The target is an SCP2 domain-containing protein from Micromonosporaceae.

Target sequence: MATVDECRQALRDLAARLDGNADTVREHVGLDRTLACRITDLDAAFHGRLTDGQLTDLADGDDPKAKISLSTTSEDLLALVRGELDITRAVTSRRISIKANPFDLLKLRKLLGTS

Starting binder sequence: SNEDYVDLIWDALAGPYKEFEAKAKGKKPSKETDRLIRILLRKVRRIARRLFRGMKDDLGATDKQVEEATAFWVEAVRDMGEDYVAAQ

The predicted pose of the binder on its target:
């Protein structure tokens, strides 16, 4: 079990990584969506915006109207961000719950950098 | 049940996948299990492509994105099937 602070830092690290790779990622993704992430074992949530291959406006709390909504454990969130867990495989095996269209899921996979 | 697109796709694949599991149950990796996986993936590709094509206009996707999504879903199911066989 990770802490809320570790999850927040992992998401900020992801945002920084996407910003550092912006030229390549932005050219291939073309996604503009509000995002929510619920951390089921911590009863916590984060929200933000995924636009032009960047993760911006990160904040604590839920966004019930987010276009992409992810529910995961704290440990699986860290694994996703670190590229240790493939989001497509995690979603199809129901290890992670996501509400998104399948084309957004494909784009999210490219942003996370795993296959 | 959930109206999530991912759940919709898996519901459509549940029959073919359970049929695969039933035929592969208790079998170690072999040419037979490779054949069972190929049969499964052919069905998955057909079903997934049809579903993604049906969603294409409503979700603003292209034909290329339909094929990309189909390929990723087939890859995911391949991994699941291979893991199932390896666990036997």
């Amino acid at each position: 079990m990770a802490t809320v602070d570790e999850c927040r830092q992992a998401l900020r690290d992801l945002a920084a990584r996407l910003d550092g790779n912006a030229d390549t990622v932005r050219e291939h993704v073309g996604l503009d969506r509000t995002l929510a992430c619920r951390i089921t074992d911590l009863d916590a949530a984060f929200h933000g915006r995924l636009t032009d291959g960047q993760l911006t406006d990160l904040a604590d709390g839920d966004d019930p109207k987010a276009k992409i909504s992810l529910s995961t454990t704290s440990e699986d969130l860290l694994a996703l961000v670190r590229g240790e867990l493939d989001i497509t495989r995690a979603v199809t095996s129901r290890r992670i719950s996501i509400k998104a269209n399948p084309f957004d899921l494909l784009k999210l996979r490219k942003l996370l950098g795993t296959s | 049940s959930n109206e999530d697109y991912v759940d919709l796709i898996w519901d459509a694949l549940a029959g073919p996948y359970k049929e695969f599991e039933a035929k592969a149950k208790g079998k170690k990796p072999s040419k037979e299990t490779d054949r069972l996986i190929r049969i499964l993936l052919r069905k998955v590709r057909r079903i997934a492509r049809r579903l993604f094509r049906g969603m294409k206009d409503d979700l603003g996707a292209t034909d290329k994105q339909v094929e990309e999504a189909t390929a990723f879903w087939v890859e995911a199911v391949r991994d699941m099937g291979e893991d199932y066989v390896a666990a036997q």

All structures and effects described here are predictions from a model, and none has been tested by experiment.

Round 1 makes two mutations in the starting binder, our first reference: Leu59→Phe/Ala69→Met. Leu59, in helix 2, rests against the target's Asn101 and Phe103, and Ala69, in helix 3, also meets Phe103. Predicted binding is essentially unchanged, so the reference stays. Phe59 additionally reaches target Pro102 and Met69 reaches target Leu106. New contacts appear near the binder's N-terminus, but its Phe52 loses Pro102, so gains and losses may cancel.

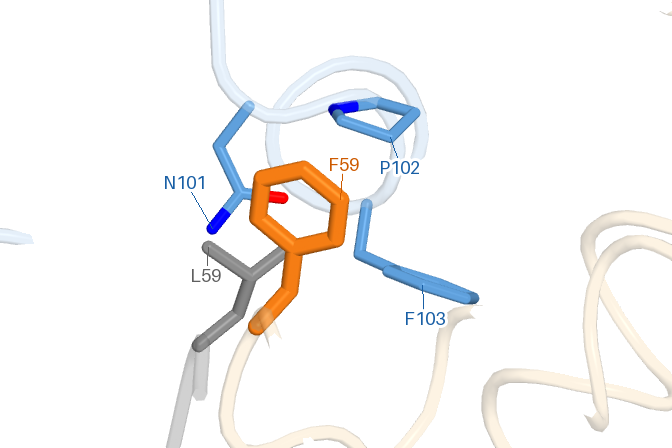
Leu59→Phe beside target Asn101, Pro102 and Phe103, with the old side chain in gray, the new one in orange and target residues in blue. The close-ups each come from a single predicted structure, whose polar contacts are dashed; the description keeps to bonds found in a majority of the models.

Round 2 tries Glu68→Trp in helix 3, where the glutamate forms a salt bridge with target Lys110. The mutation is predicted to weaken binding and is dropped. The tryptophan cannot be placed reliably, but a neutral ring cannot make a salt bridge, and losing that charge pair is a likely cost.

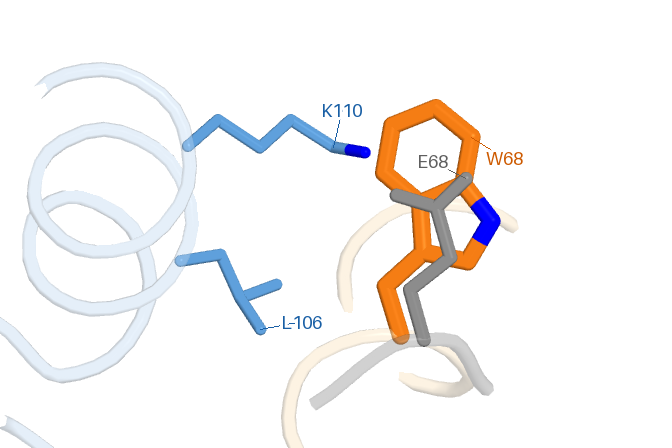
Glu68→Trp with target Leu106 and Lys110.

Round 3 brings Asp79→Leu, further along helix 3. The aspartate lies against target Arg89 and pairs with its charge. This change is predicted to strengthen binding greatly, and the variant becomes the reference. Leu79 keeps contact with Arg89 and adds target Thr88. Elsewhere, binder Ala69 gains target Leu106, while binder Glu75 loses its salt bridge to target Arg109. Covering the threonine's methyl group and the arginine's aliphatic stem is probably worth more here than the lost charge pairs.

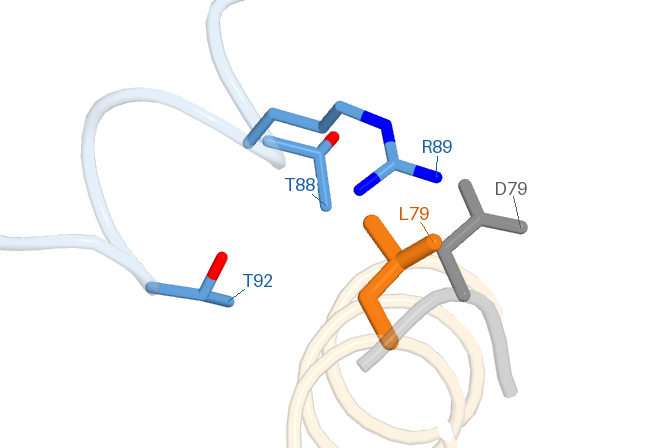
Asp79→Leu with target Thr88, Arg89 and Thr92.

Round 4 tests Ala76→Val, one helical turn away, where alanine only grazes target Thr88 and Thr92. Binding is predicted to strengthen, and Val76 joins Leu79 in the reference. Both side chains now sit against Thr92. Valine's extra methyl groups plausibly fill space that alanine leaves open, extending the nonpolar surface of helix 3.

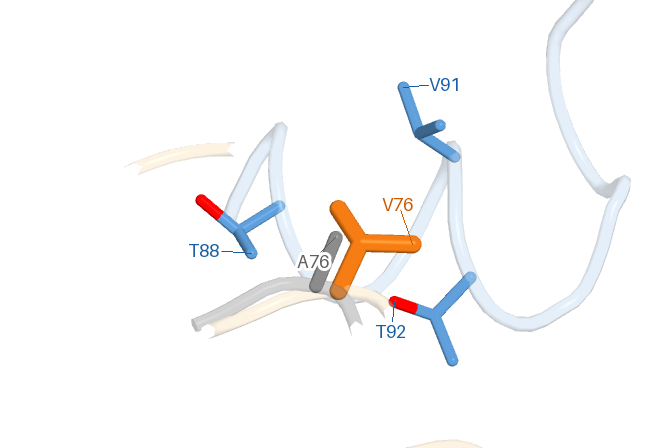
Ala76→Val with target Thr88, Val91 and Thr92.

Round 5 introduces Ala69→Trp in helix 3, where the alanine now touches target Phe103 and Leu106. The mutation is predicted to weaken binding sharply and is not kept. No dependable structure emerges for the tryptophan. A site that a single methyl group already spans probably lacks room for a large, rigid indole.

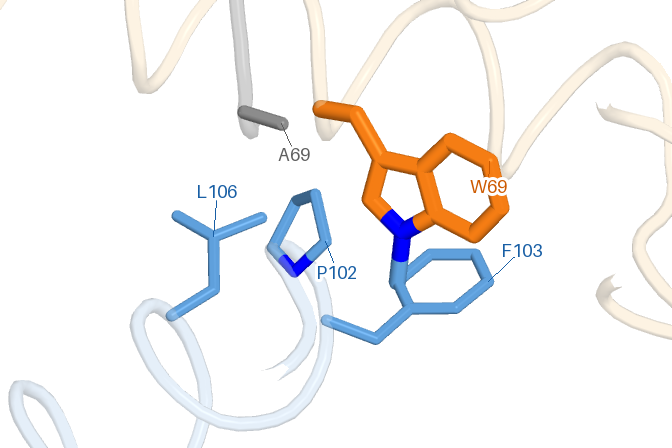
Ala69→Trp with target Pro102, Phe103 and Leu106.

Round 6 examines Lys56→Leu in helix 2, at a lysine that only brushes target Phe103. Predicted binding weakens greatly, and the lysine stays. Leu56 makes no consistent contact with the target, so the contacts do not explain a loss this large.

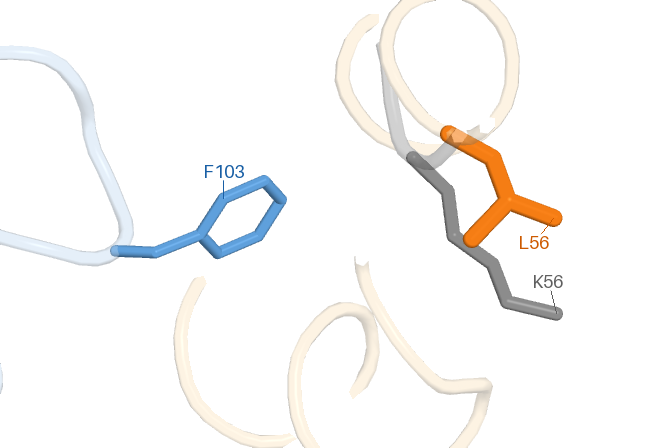
Lys56→Leu with target Phe103.

Round 7 makes Val66→Met in helix 3, where valine leans on target Phe103. This is predicted to weaken binding, so the reference holds. Although longer, methionine hardly touches the ring. The compact, branched valine may present a better-fitting surface than a flexible chain does.

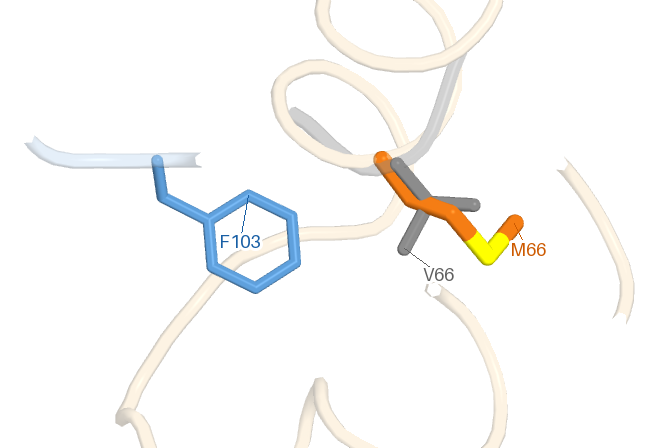
Val66→Met with target Phe103.

Round 8 combines Trp10→Phe/Ala61→Gly. Trp10, in helix 1, has only marginal contact with target Arg94, while Ala61, in the loop between helices 2 and 3, lies against target Phe103. The pair is predicted to strengthen binding, and both mutations enter the reference. Phe10 settles against target Val91 and Arg94, Gly61 largely lets go of Phe103, and binder Leu59 gains target Pro102. The smaller ring may fit more closely, or glycine may let the loop adjust, but neither mutation is tested alone, so the credit cannot be divided.

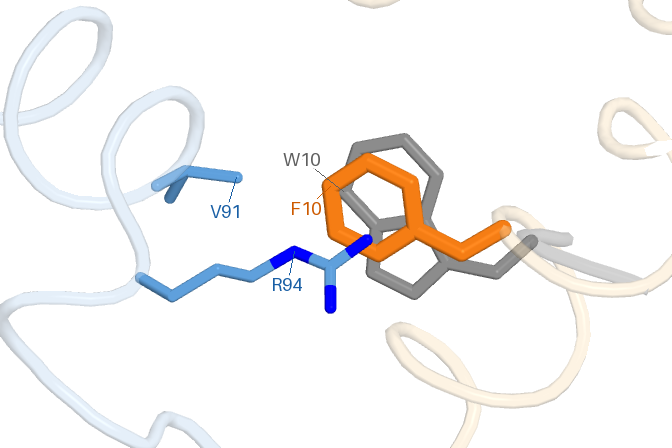
Trp10→Phe with target Val91 and Arg94.

Round 9 tries Asp4→Val in the binder's N-terminal loop, where aspartate skims target Lys99. The model predicts weakened binding, and the mutation is set aside. Val4 touches target Pro102 and forms a backbone-to-backbone hydrogen bond with target Ala100, and binder Val6 meets target Ile98. However, binder Tyr5 leaves the target's Asn101 and Pro102 for Lys99. The segment seems to shift, giving up a tyrosine placement that may be worth more than the new contacts.

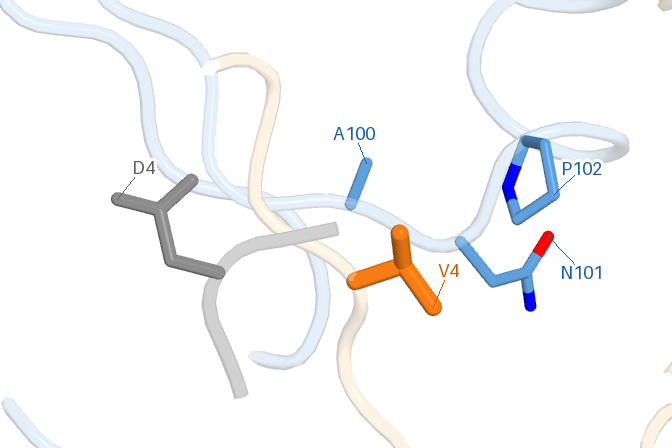
Asp4→Val with target Ala100, Asn101 and Pro102, the old binder superimposed on the new pose.

Round 10 tests Phe72→Gln in helix 3. The phenylalanine sits among the target's Thr88, Leu105, Leu106 and Arg109. Its replacement is predicted to weaken binding severely, and Phe72 is retained. The glutamine's position is uncertain, but a smaller, polar amide would presumably be a poor substitute for an aromatic ring in this largely nonpolar setting.

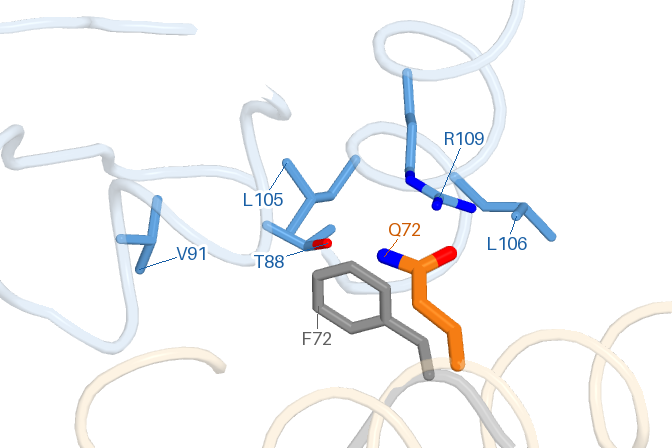
Phe72→Gln with target Thr88, Val91, Leu105, Leu106 and Arg109.

Round 11 makes Ala69→Thr in helix 3, where the alanine of the current reference contacts target Phe103. Binding is predicted to weaken, and alanine stays. Thr69 keeps Phe103 and adds target Pro102. Size alone is an unlikely explanation, since methionine is tolerated here alongside Leu59→Phe in round 1. Threonine may instead pay for bringing a hydroxyl into a nonpolar patch, or for a branched shape less suited to a helix.

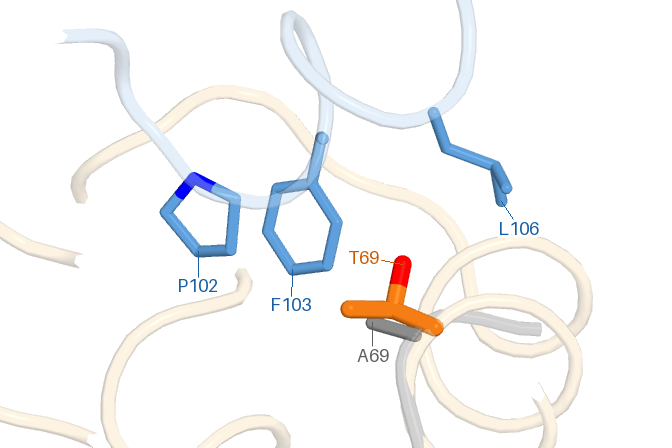
Ala69→Thr with target Pro102, Phe103 and Leu106.

Round 12 introduces Gln65→Phe early in helix 3, where glutamine rests on target Phe103. A large weakening of binding is predicted, and the reference is unchanged. Phe65 still meets Phe103 and also reaches target Lys107, so the contacts offer no clear reason for the loss. Touching more of the target does not by itself improve a design.

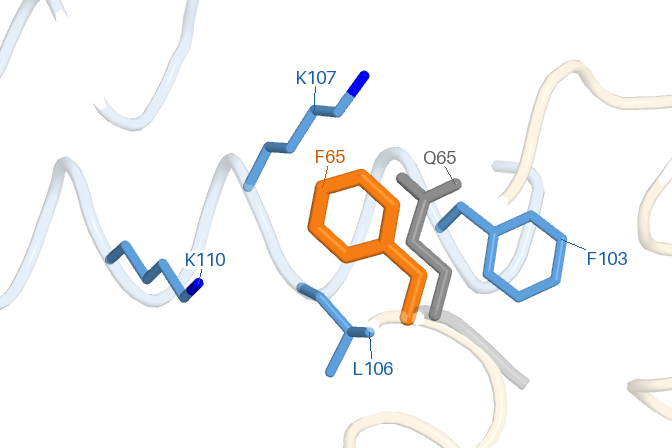
Gln65→Phe with target Phe103, Leu106, Lys107 and Lys110.

Round 13 pairs two mutations in helix 2, Phe52→Tyr/Lys56→Arg. Phe52 lies against target Pro102 and Phe103, while Lys56 scarcely reaches Phe103. Together they are predicted to weaken binding greatly, and neither is carried forward. The model gives no trustworthy placement for either new residue. The tyrosine hydroxyl may be unwelcome in a nonpolar contact, but round 6 shows that position 56 is also sensitive, so either of these conservative changes could be responsible.

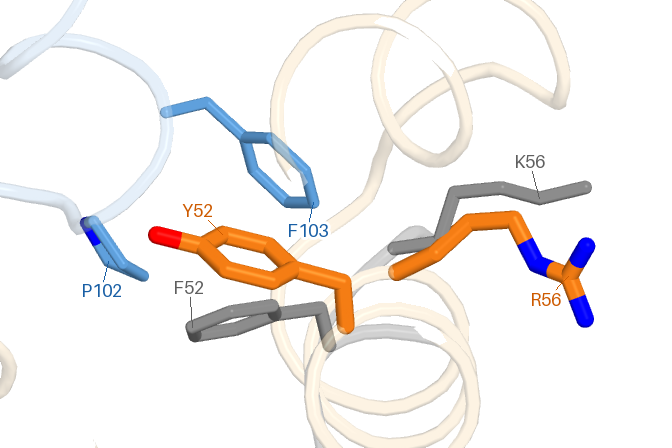
Phe52→Tyr/Lys56→Arg with target Pro102 and Phe103.

Round 14 examines Glu3→Tyr in the N-terminal loop, where glutamate makes only glancing contact with target Lys99. Predicted binding stays about level, and the mutation is not adopted. Tyrosine engages Lys99 just as faintly, which suggests that this position is too peripheral for the swap to matter.

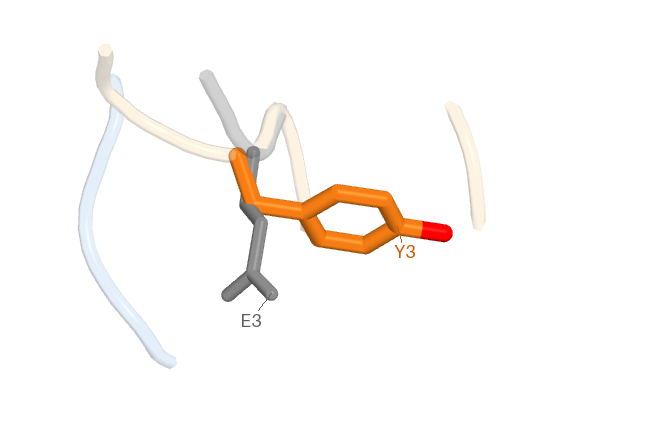
Glu3→Tyr, with no target residue near enough to be drawn.

Round 15 tries Met80→Lys in helix 3, where the methionine now only grazes target Thr92. The change is predicted to leave binding much as it is, so the reference stands. Lys80 is similarly marginal to Thr92, and a salt bridge appears elsewhere between binder Asp7 and target Arg94 without evident benefit. Position 80 is probably exposed enough to accept a charge.

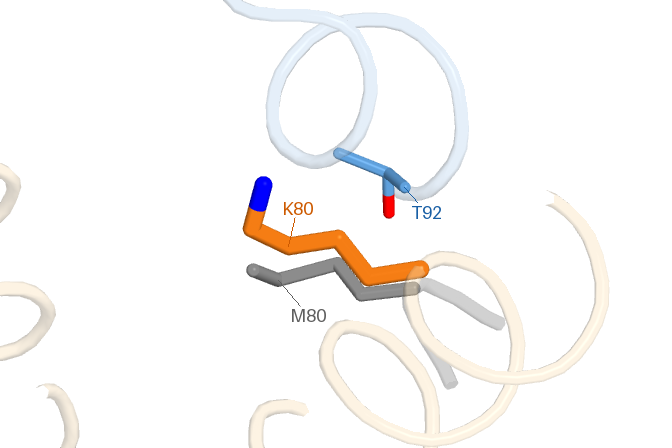
Met80→Lys with target Thr92.

Round 16 combines Glu68→Trp/Met80→Thr in helix 3. Glu68 pairs with target Lys110, and Met80 lightly brushes target Thr92. The combination is predicted to weaken binding sharply and is discarded. Neither new side chain can be located with confidence. Loss of the salt bridge likely contributes, as in round 2. The steeper drop cannot be assigned to Thr80, because it is never tested alone and the reference has changed since that round.

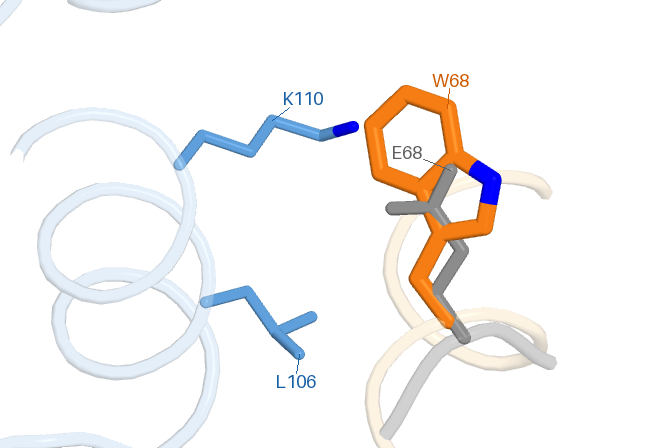
Glu68→Trp with target Leu106 and Lys110.

The best design of the series is the reference set in round 8. It carries Trp10→Phe/Ala61→Gly/Ala76→Val/Asp79→Leu, has a confidently modelled interface and is predicted to bind far more strongly than the starting binder.

Final binder sequence: SNEDYVDLIFDALAGPYKEFEAKAKGKKPSKETDRLIRILLRKVRRIARRLFRGMKDDLGGTDKQVEEATAFWVEVVRLMGEDYVAAQ

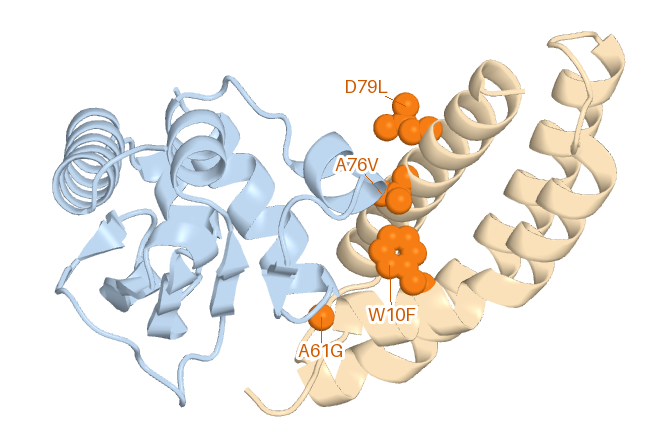
The whole final complex, with the target in pale blue, the binder in pale orange and the side chains that differ from the start as orange spheres.

Against this target, the predictions favor close-fitting nonpolar side chains over two neighboring patches. The first centers on target Pro102 and Phe103. The binder's Tyr5, Phe52, Met55 and Leu59 gather around the proline, while its Phe52, Leu59, Gln65, Val66 and Ala69 surround the phenylalanine. Shape appears to matter as much as hydrophobicity here, with glutamine preferred to phenylalanine at 65, valine to methionine at 66, and alanine to threonine or tryptophan at 69.

The second patch comprises target Thr88, Arg89, Val91, Thr92 and Arg94. Here the predictions favor aliphatic residues on binder helix 3, above all leucine at 79 and then valine at 76, with Trp73 and Glu75 adding contacts. Phenylalanine at binder position 10 also covers this patch and is favored together with glycine at 61. Between the patches, binder Phe72 spans target Thr88, Leu105, Leu106 and Arg109, a site that appears to need a large nonpolar side chain. Acidic residues flank this surface, binder Glu68 pairing with target Lys110 and binder Asp83 with target Arg89, although only the former is probed by mutation.

The predictions argue against a polar residue at binder position 72, against large aromatics at 65, 68 or 69, and against N-terminal changes that pull Tyr5 off target Pro102. They also favor keeping binder Lys56, despite its slight contact with the target. Binder positions 3 and 80 accept tyrosine and lysine respectively, but with no predicted gain.